The target was a type II toxin-antitoxin system PemK/MazF family toxin from Actinomycetota.

Target sequence: MIAGLGHGQVWWADMDKVRPVVVLTRSGIAERLSRVVIAPVTGVVRDIPTEIPIGTEAGVADGSVVNVDNVQLVPVDRLLGRAGTIPEERWTEVCAAVAHMMGCSRAVPTLAEGSSPMR

Starting nanobody (VHH) binder, numbered sequentially along the chain: EVQLVESGGGLVQAGGSLRLSCAASGFISSKDPLGWYRQAPGKQRVVVASINGDGITTYANSVKGRFTISRDNAKNTVYLQMNSLKPEDTAVYYCARLFRDGKDPGISWGQGTQVTVSS

Co-folded model of the target and the binder:
């Protein structure tokens, strides 16, 4: 368990080699889990909607992309240290990429209210 | 070729304190993240604490509030202050530096120092 772990954080992770990853599992829950969902960061660009360009603003090299098509569940013991954070204003791009990866044909509604109706 | 050497480990009673030091034999960029990791017998090596080039720290939940990471860039040294030690903190402690070679992050490990906490 890593204190304060949350979505939007970019970490170096011990995978088949050390590589950057973006934590997708939402803040508040991620820090209590032994495994979290991540998307790898790569320099191999295919220029498709599920790749989000990031660079030094997120703590990785310019020309990198978040590869949402390759989301994985990983043990938190593979996380080695913070590289940076995806800027908050860009998180909707990641959400849209996830929706695209899932084959969603419409804008994804927010889950801030959950499934319960507001009174 | 930078070598990392841990020191300050040893045998201590529960509730005691130790301060680990990790000295580099050469230059470490102030932008490179540094970290402390531990491996208990039969377990994976896991992050205990990390500090990045911006001074952002992270801690494992099990050590937050008891351990403090710090760095002295002028001395190429990273420290781990360990307070309120518990028997479950018994492990080999490694320091490491995360670095980039182009777009490929890498990690350099120290040789490790044993910390044994008796009840």
């Amino acid at each position: 368990m890593i204190a304060g772990l949350g979505h939007g954080q970019v970490w170096w992770a011990d995978m088949d080699k050390v590589r950057p990853v973006v934590v997708l599992t939402r803040s508040g829950i991620a820090e209590r889990l032994s495994r979290v969902v991540i998307a790898p960061v790569t320099g191999v660009v295919r220029d498709i909607p599920t790749e989000i360009p990031i660079g030094t603003e997120a703590g990785v090299a310019d020309g990198s992309v978040v590869n949402v098509d390759n989301v994985q569940l990983v043990p938190v013991d593979r996380l080695l240290g913070r590289a940076g954070t995806i800027p908050e204003e860009r998180w909707t791009e990641v959400c849209a990429a996830v929706a695209h990866m899932m084959g969603c044909s419409r804008a994804v509604p927010t889950l801030a209210e959950g499934s319960s109706p507001m009174r | 070729e930078v070598q990392l050497v841990e020191s300050g480990g040893g045998l201590v009673q529960a509730g005691g304190s130790l301060r680990l030091s990790c000295a580099a034999s050469g230059f470490i960029s102030s932008k490179d993240p540094l970290g402390w990791y531990r491996q208990a017998p039969g377990k994976q090596r896991v992050v205990v604490a990390s500090i990045n080039g911006d001074g952002i720290t992270t801690y494992a939940n099990s050590v937050k509030g008891r351990f403090t990471i710090s760095r002295d860039n002028a001395k190429n040294t990273v420290y781990l202050q360990m307070n309120s030690l518990k028997p479950e903190d018994t492990a080999v402690y490694y320091c490491a530096r995360l670095f980039r070679d182009g777009k490929d992050p890498g990690i350099s490990w120290g040789q490790g120092t044993q910390v044994t906490v008796s009840s």

All structures and binding changes described here were computed from predicted interfaces, and none was measured.

The first mutant carried G106R in the binder's CDR3, where the glycine had no lasting contact with the target. In this variant, the predicted bond with the target was stronger than in the starting design. The arginine only grazed target W12, so the contacts did little to explain the gain. Replacing a flexible glycine may have steadied the loop. G106R was kept, and this mutant became the reference, meaning the best design so far and the base for further edits.

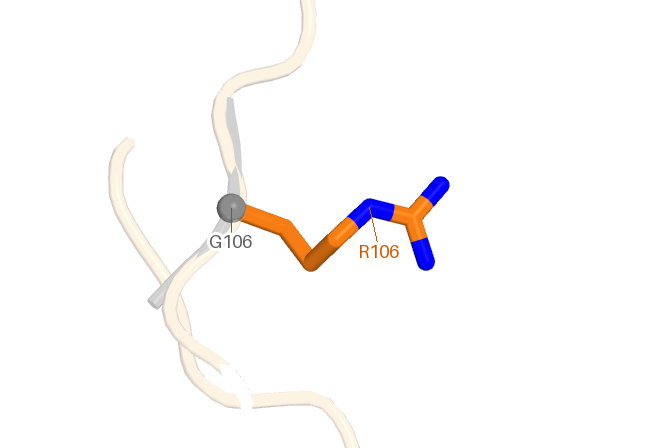
G106R, with the old residue in gray and the new one in orange; target residues are blue in close-ups, but none lay near enough to be drawn here. Here and below, any dashes link polar atoms that lie close in one sampled model; the text goes by what most predictions agree on, which may be fewer bonds.

T58V changed a CDR2 threonine that rested against target W11 and R82. With this edit on the binder, predicted binding was about level with the reference. Valine, which has nearly the shape of threonine, lay against the same residues, suggesting that the threonine hydroxyl contributed little. The edit was not kept.

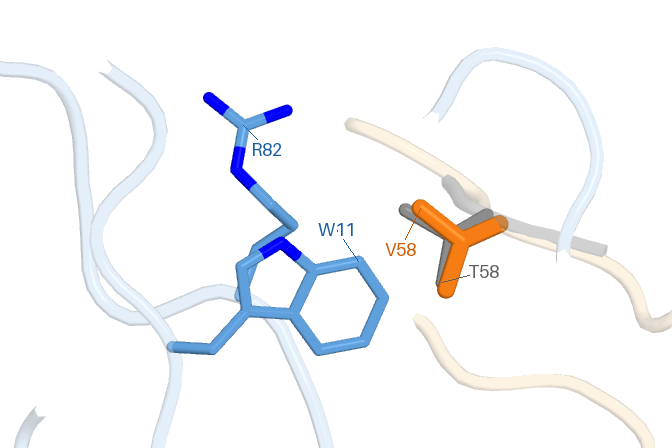
T58V beside target W11 and R82.

P33Y replaced a CDR1 proline in light contact with target W12 and R82. It yielded a binder predicted to grip the target far less firmly than the reference. The mutant could not be placed reliably on the target, so there were no new contacts to interpret. The tyrosine may have been too large for the space, or the loop may have needed the rigidity of proline.

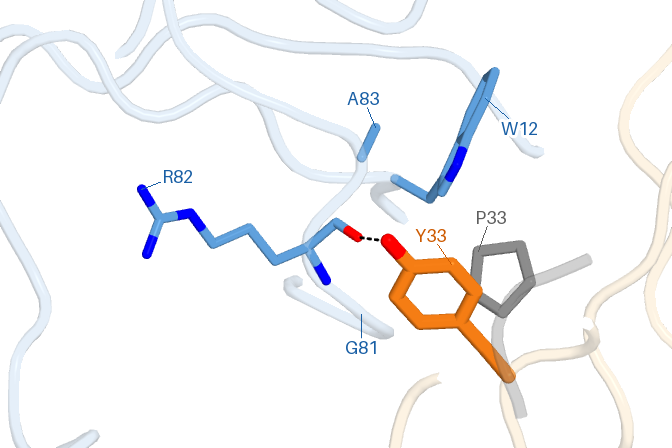
P33Y with target W12, G81, R82 and A83.

P105Y altered a CDR3 proline that sat against target W12 and V18. This variant was predicted to bind much less tightly than the reference. The tyrosine still met target W12 but exchanged V18 for P20. Farther away, binder V46 and V47 came off target D77 and I2, and binder N61 lost its hydrogen bond to the backbone of target E31. The larger ring probably shifted the whole nanobody, disturbing contacts made by its framework.

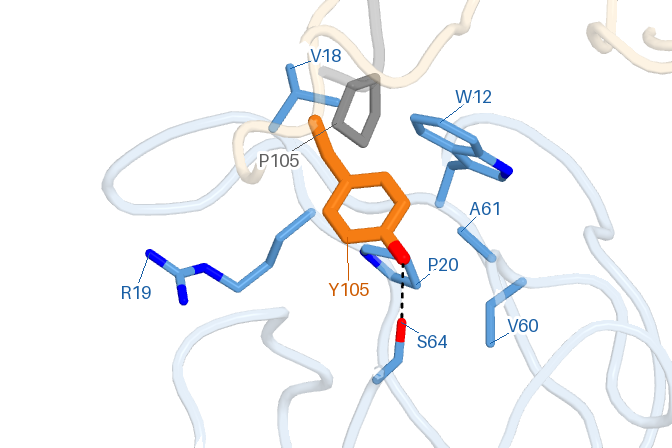
P105Y among target residues including W12, V18 and P20.

T58M put a longer, flexible side chain in place of the CDR2 threonine that touched target W11 and R82. Under this edit, the modelled interface became far weaker than that of the reference. Methionine kept the contact with target W11 but not R82, and binder I107 parted from target L80. Since valine had been tolerated, the trouble was more likely the length of methionine than its nonpolar character.

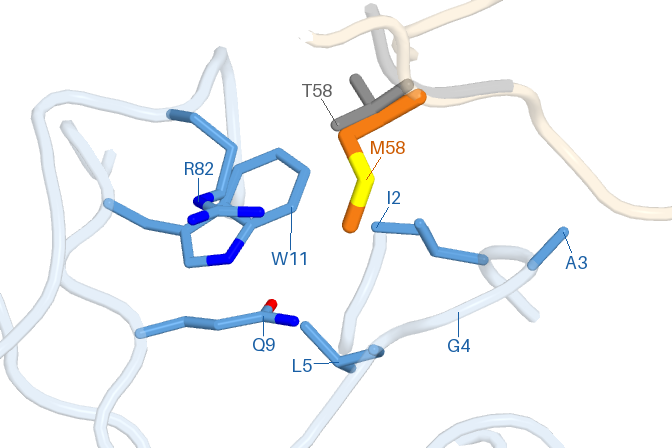
T58M with nearby target residues, including I2, A3, W11 and R82.

F99L changed a CDR3 phenylalanine that only brushed target W12. The binder with this edit was a weaker predicted hit than the reference. Leucine made no consistent contact with the target. Binder R100 moved against target W12, while binder L98 lost target L80 and binder P105 lost target V18. These shifts suggested that position 99 acted mostly through the arrangement of its neighbours in the loop.

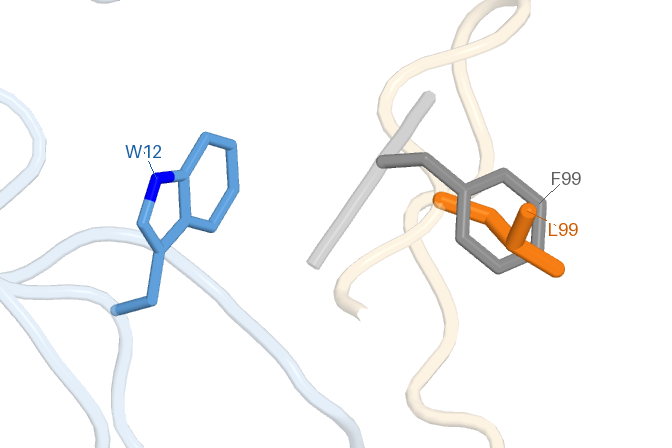
F99L near target W12.

Y59L replaced a CDR2 tyrosine whose backbone formed a hydrogen bond with the backbone of target A3. In this mutant, the computed association with the target was weaker than in the reference. Leucine preserved the hydrogen bond, so the contacts did not account for the drop. One possibility was that the aromatic ring supported this stretch of the nanobody's own fold.

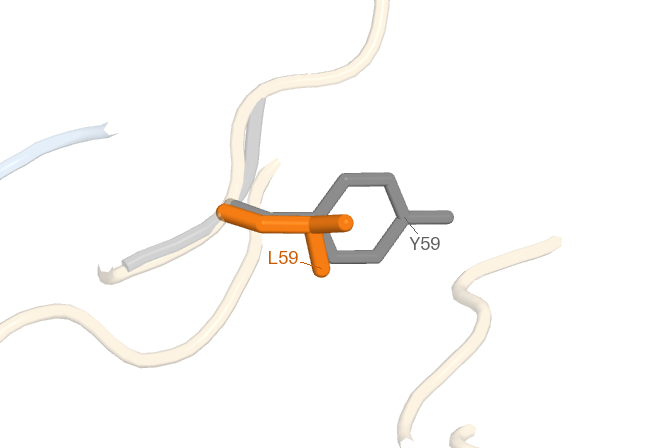
Y59L, with no target residue near enough to be drawn.

S50R was made at a small CDR2 residue lying just within reach of target L80, G81 and R82. With this edit on the binder, predicted binding fell far below the reference. No dependable bound arrangement emerged. An arginine here would probably have crowded the target strand, and it would also have brought a positive charge close to target R82.

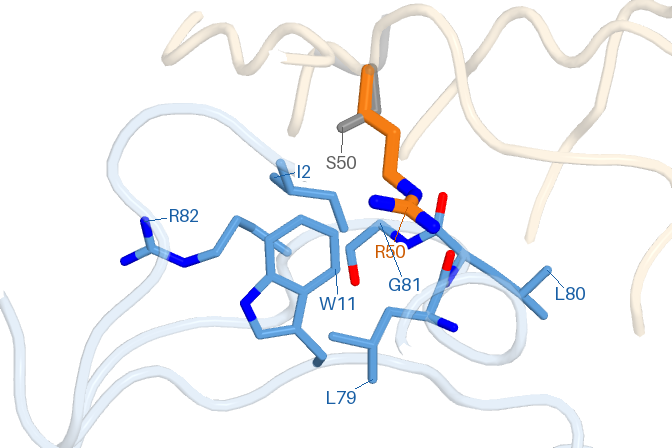
S50R laid onto the earlier design's pose, with target residues including W11, L80, G81 and R82.

I107M changed a CDR3 isoleucine that leaned on target V18 and L80. The resulting binder was expected to grip the target about as firmly as the reference. Methionine held target L80 but not V18. Binder N52 gained a hydrogen bond to the backbone of target R82, and binder I56 settled against that arginine. In exchange, binder N61 lost its hydrogen bond to the backbone of target A3, and binder L98 left target L80. Gains and losses seemed to cancel, and isoleucine was retained.

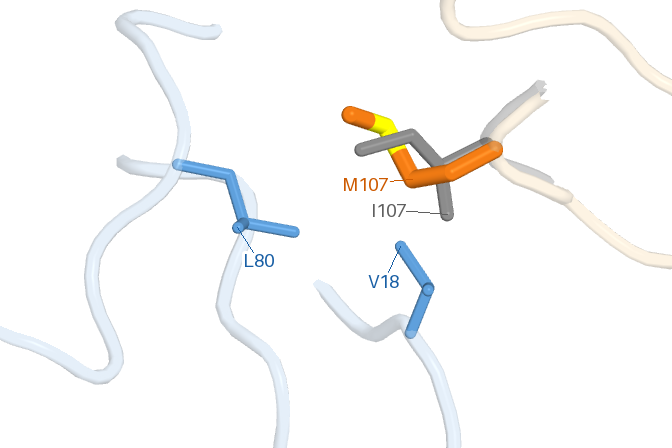
I107M beside target V18 and L80.

L98F enlarged a CDR3 leucine that nestled against target W12 and L80. This variant bound the target less tightly than the reference in the prediction. Phenylalanine reached the same residues, but binder T58 lost target R82 and binder I107 lost target L80. The ring suited the hydrophobic surface chemically, yet its bulk appeared to displace other parts of the binder.

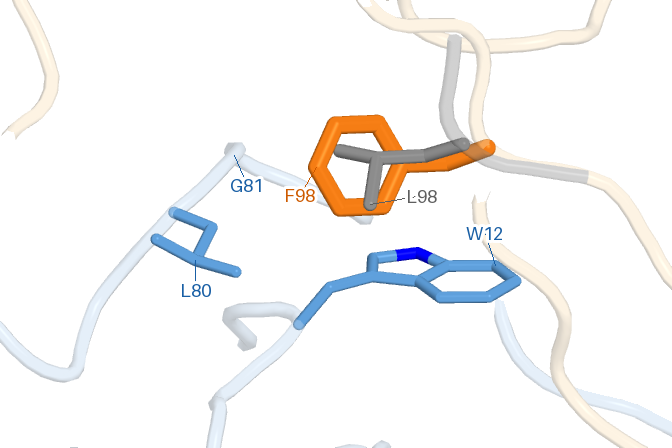
L98F with target W12, L80 and G81.

T58D introduced a negative charge where the CDR2 threonine met target W11 and R82. Under this edit, the predicted interface became stronger than that of the reference. Aspartate stayed against both residues and added a salt bridge to target R82, although binder N61 gave up its hydrogen bond to the backbone of target A3. Taken with the valine and methionine mutants, this suggested that a short side chain preserved the fit and that the complementary charge supplied the gain. The mutant carrying G106R and T58D became the reference.

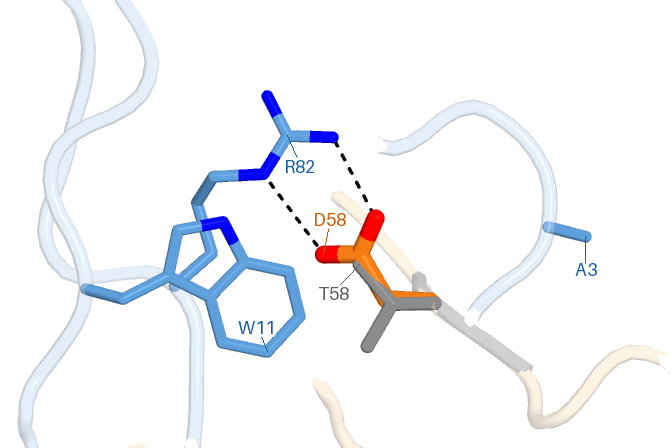
T58D with target A3, W11 and R82.

N52V replaced a CDR2 asparagine that skimmed target R82 and A83. The binder with this edit was a far weaker predicted hit than the reference. Its position on the target was too uncertain for contacts to be assigned. Valine branches close to the backbone and lacks the hydrogen-bonding amide of asparagine, and either difference could have upset the CDR2 turn.

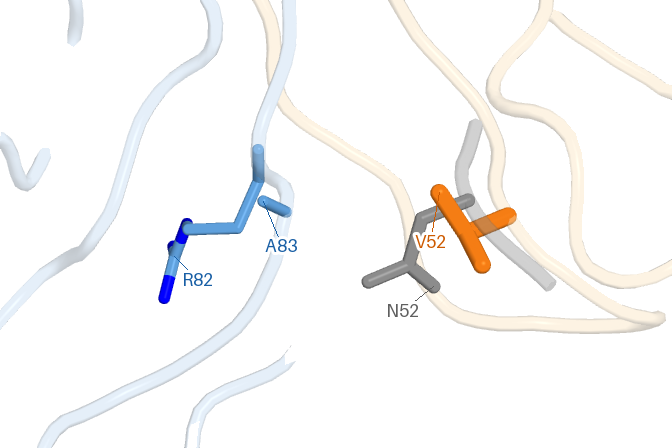
N52V superimposed on the earlier design's pose, beside target R82 and A83.

L98N put a polar side chain of similar size in place of the CDR3 leucine that touched target W12 and L80. In this variant, the modelled bond with the target was far weaker than in the reference. The nanobody adopted a different pose, in which the asparagine made only glancing contact with target W12. Together with L98F, this implied that the site needed both the hydrophobicity of leucine and roughly its size.

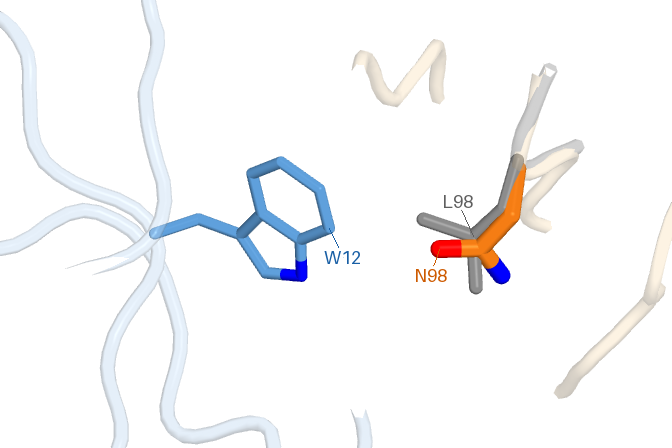
L98N near target W12, with the old binder laid onto the new pose.

N52Y placed an aromatic ring at the CDR2 asparagine that lightly touched target R82 and A83. With this edit on the binder, computed binding was down sharply against the reference. The prediction did not settle on a trustworthy complex. Because valine and tyrosine both fared badly despite their different sizes, the likelier cause was the loss of asparagine itself, perhaps through its role in shaping the loop.

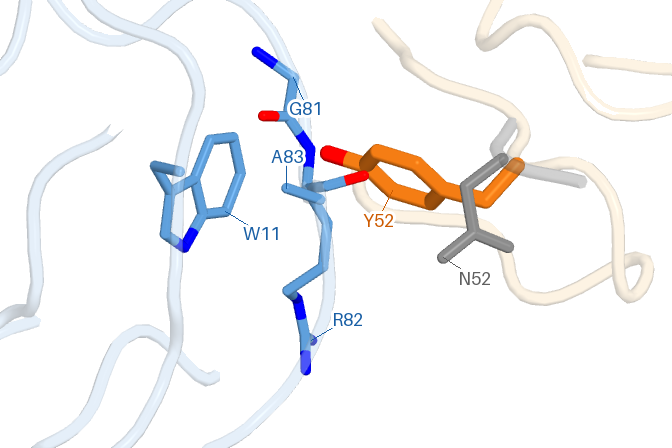
N52Y laid onto the earlier design's pose, with target W11, G81, R82 and A83.

F99V shortened the CDR3 phenylalanine at the edge of target W12. It gave a binder predicted to hold the target about as firmly as the reference. Valine had no persistent target contact. Binder N52 gained a hydrogen bond to the backbone of target R82, binder I56 met that arginine, and binder R100 traded target A61 for W12. Binder L98 and I107 lost target L80 and V18, respectively. The added CDR2 contacts may have provided compensation that F99L lacked, although the comparison was imperfect because only the valine mutant carried T58D. Phenylalanine was retained.

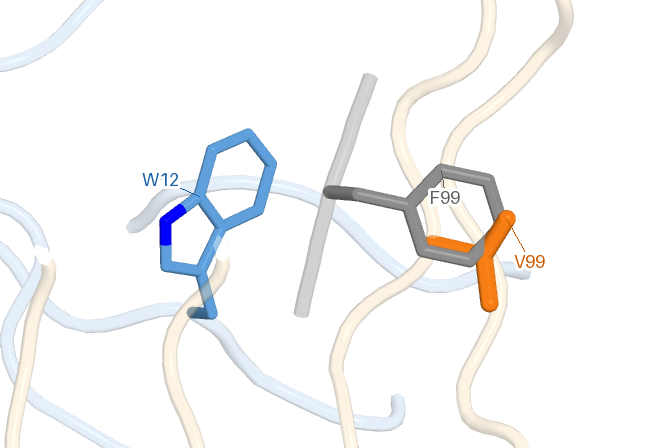
F99V near target W12.

R100F replaced a CDR3 arginine that hydrogen-bonded to the backbone of target G59 and lay along target V60 and A61. This variant was predicted to bind about as tightly as the reference. Phenylalanine lost the hydrogen bond but covered target W12 and P20 as well as V60 and A61. Binder V47 and I56 picked up target L80 and R82, binder N61 regained its hydrogen bond to target A3, and binder I107 lost target L80. Broader nonpolar contact apparently made up for the losses without exceeding them, and the edit was not kept.

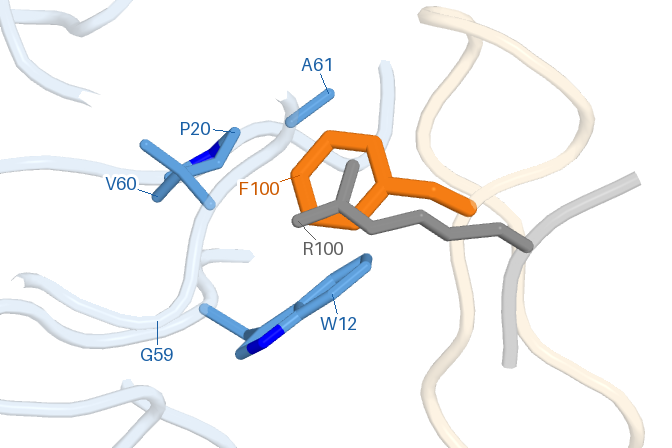
R100F with target W12, P20, G59, V60 and A61.

I56T changed a CDR2 isoleucine in marginal contact with target R82. Under this edit, the predicted interface became much weaker than that of the reference. No reliable placement was found, leaving the cause uncertain. The isoleucine may have sheltered the salt bridge between binder D58 and target R82, or supported CDR2 in a way that the smaller, polar threonine could not.

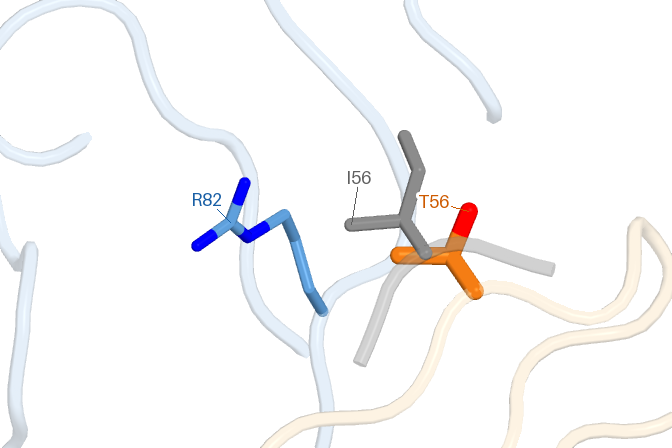
I56T beside target R82.

The best design overall carried G106R and T58D. It was predicted to bind far better than the starting nanobody, and its interface was modelled with confidence.

Final sequence: EVQLVESGGGLVQAGGSLRLSCAASGFISSKDPLGWYRQAPGKQRVVVASINGDGITDYANSVKGRFTISRDNAKNTVYLQMNSLKPEDTAVYYCARLFRDGKDPRISWGQGTQVTVSS

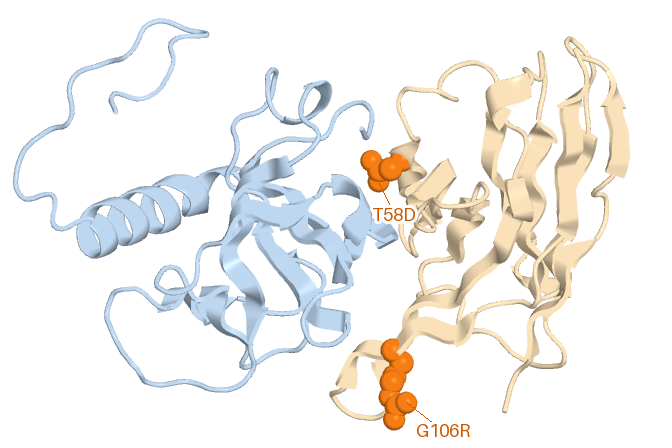
The whole final complex, with the target in pale blue, the binder in pale orange and the side chains introduced by G106R and T58D as orange spheres.

The predictions favored a binder that covered target W12, V18 and L80 with compact hydrophobic side chains, supplied by L98, P105 and I107 in CDR3. At binder position 58 they favored a short acidic residue that could lie against target W11 and pair with target R82. Arginine was preferred to glycine at binder position 106, despite making little contact. There was some freedom elsewhere in CDR3, where methionine served at 107, valine at 99 and phenylalanine at 100, each without a gain.

Other binder residues completed the modelled interface. Y37 touched target L80 and hydrogen-bonded to its backbone, while V46, V47 and K64 met target D77, I2 and A3, respectively. Binder Y59 and N61 made backbone hydrogen bonds with the target's N-terminal segment. Of these positions only 59 was edited, and there tyrosine did better than leucine.

The predictions argued against added bulk at binder positions 33, 50, 58, 98 and 105, a polar residue at 98, and leucine at 99. They also favored keeping binder P33, S50, N52 and I56, which scarcely touched the target, yet lost a great deal of predicted binding with every replacement tried.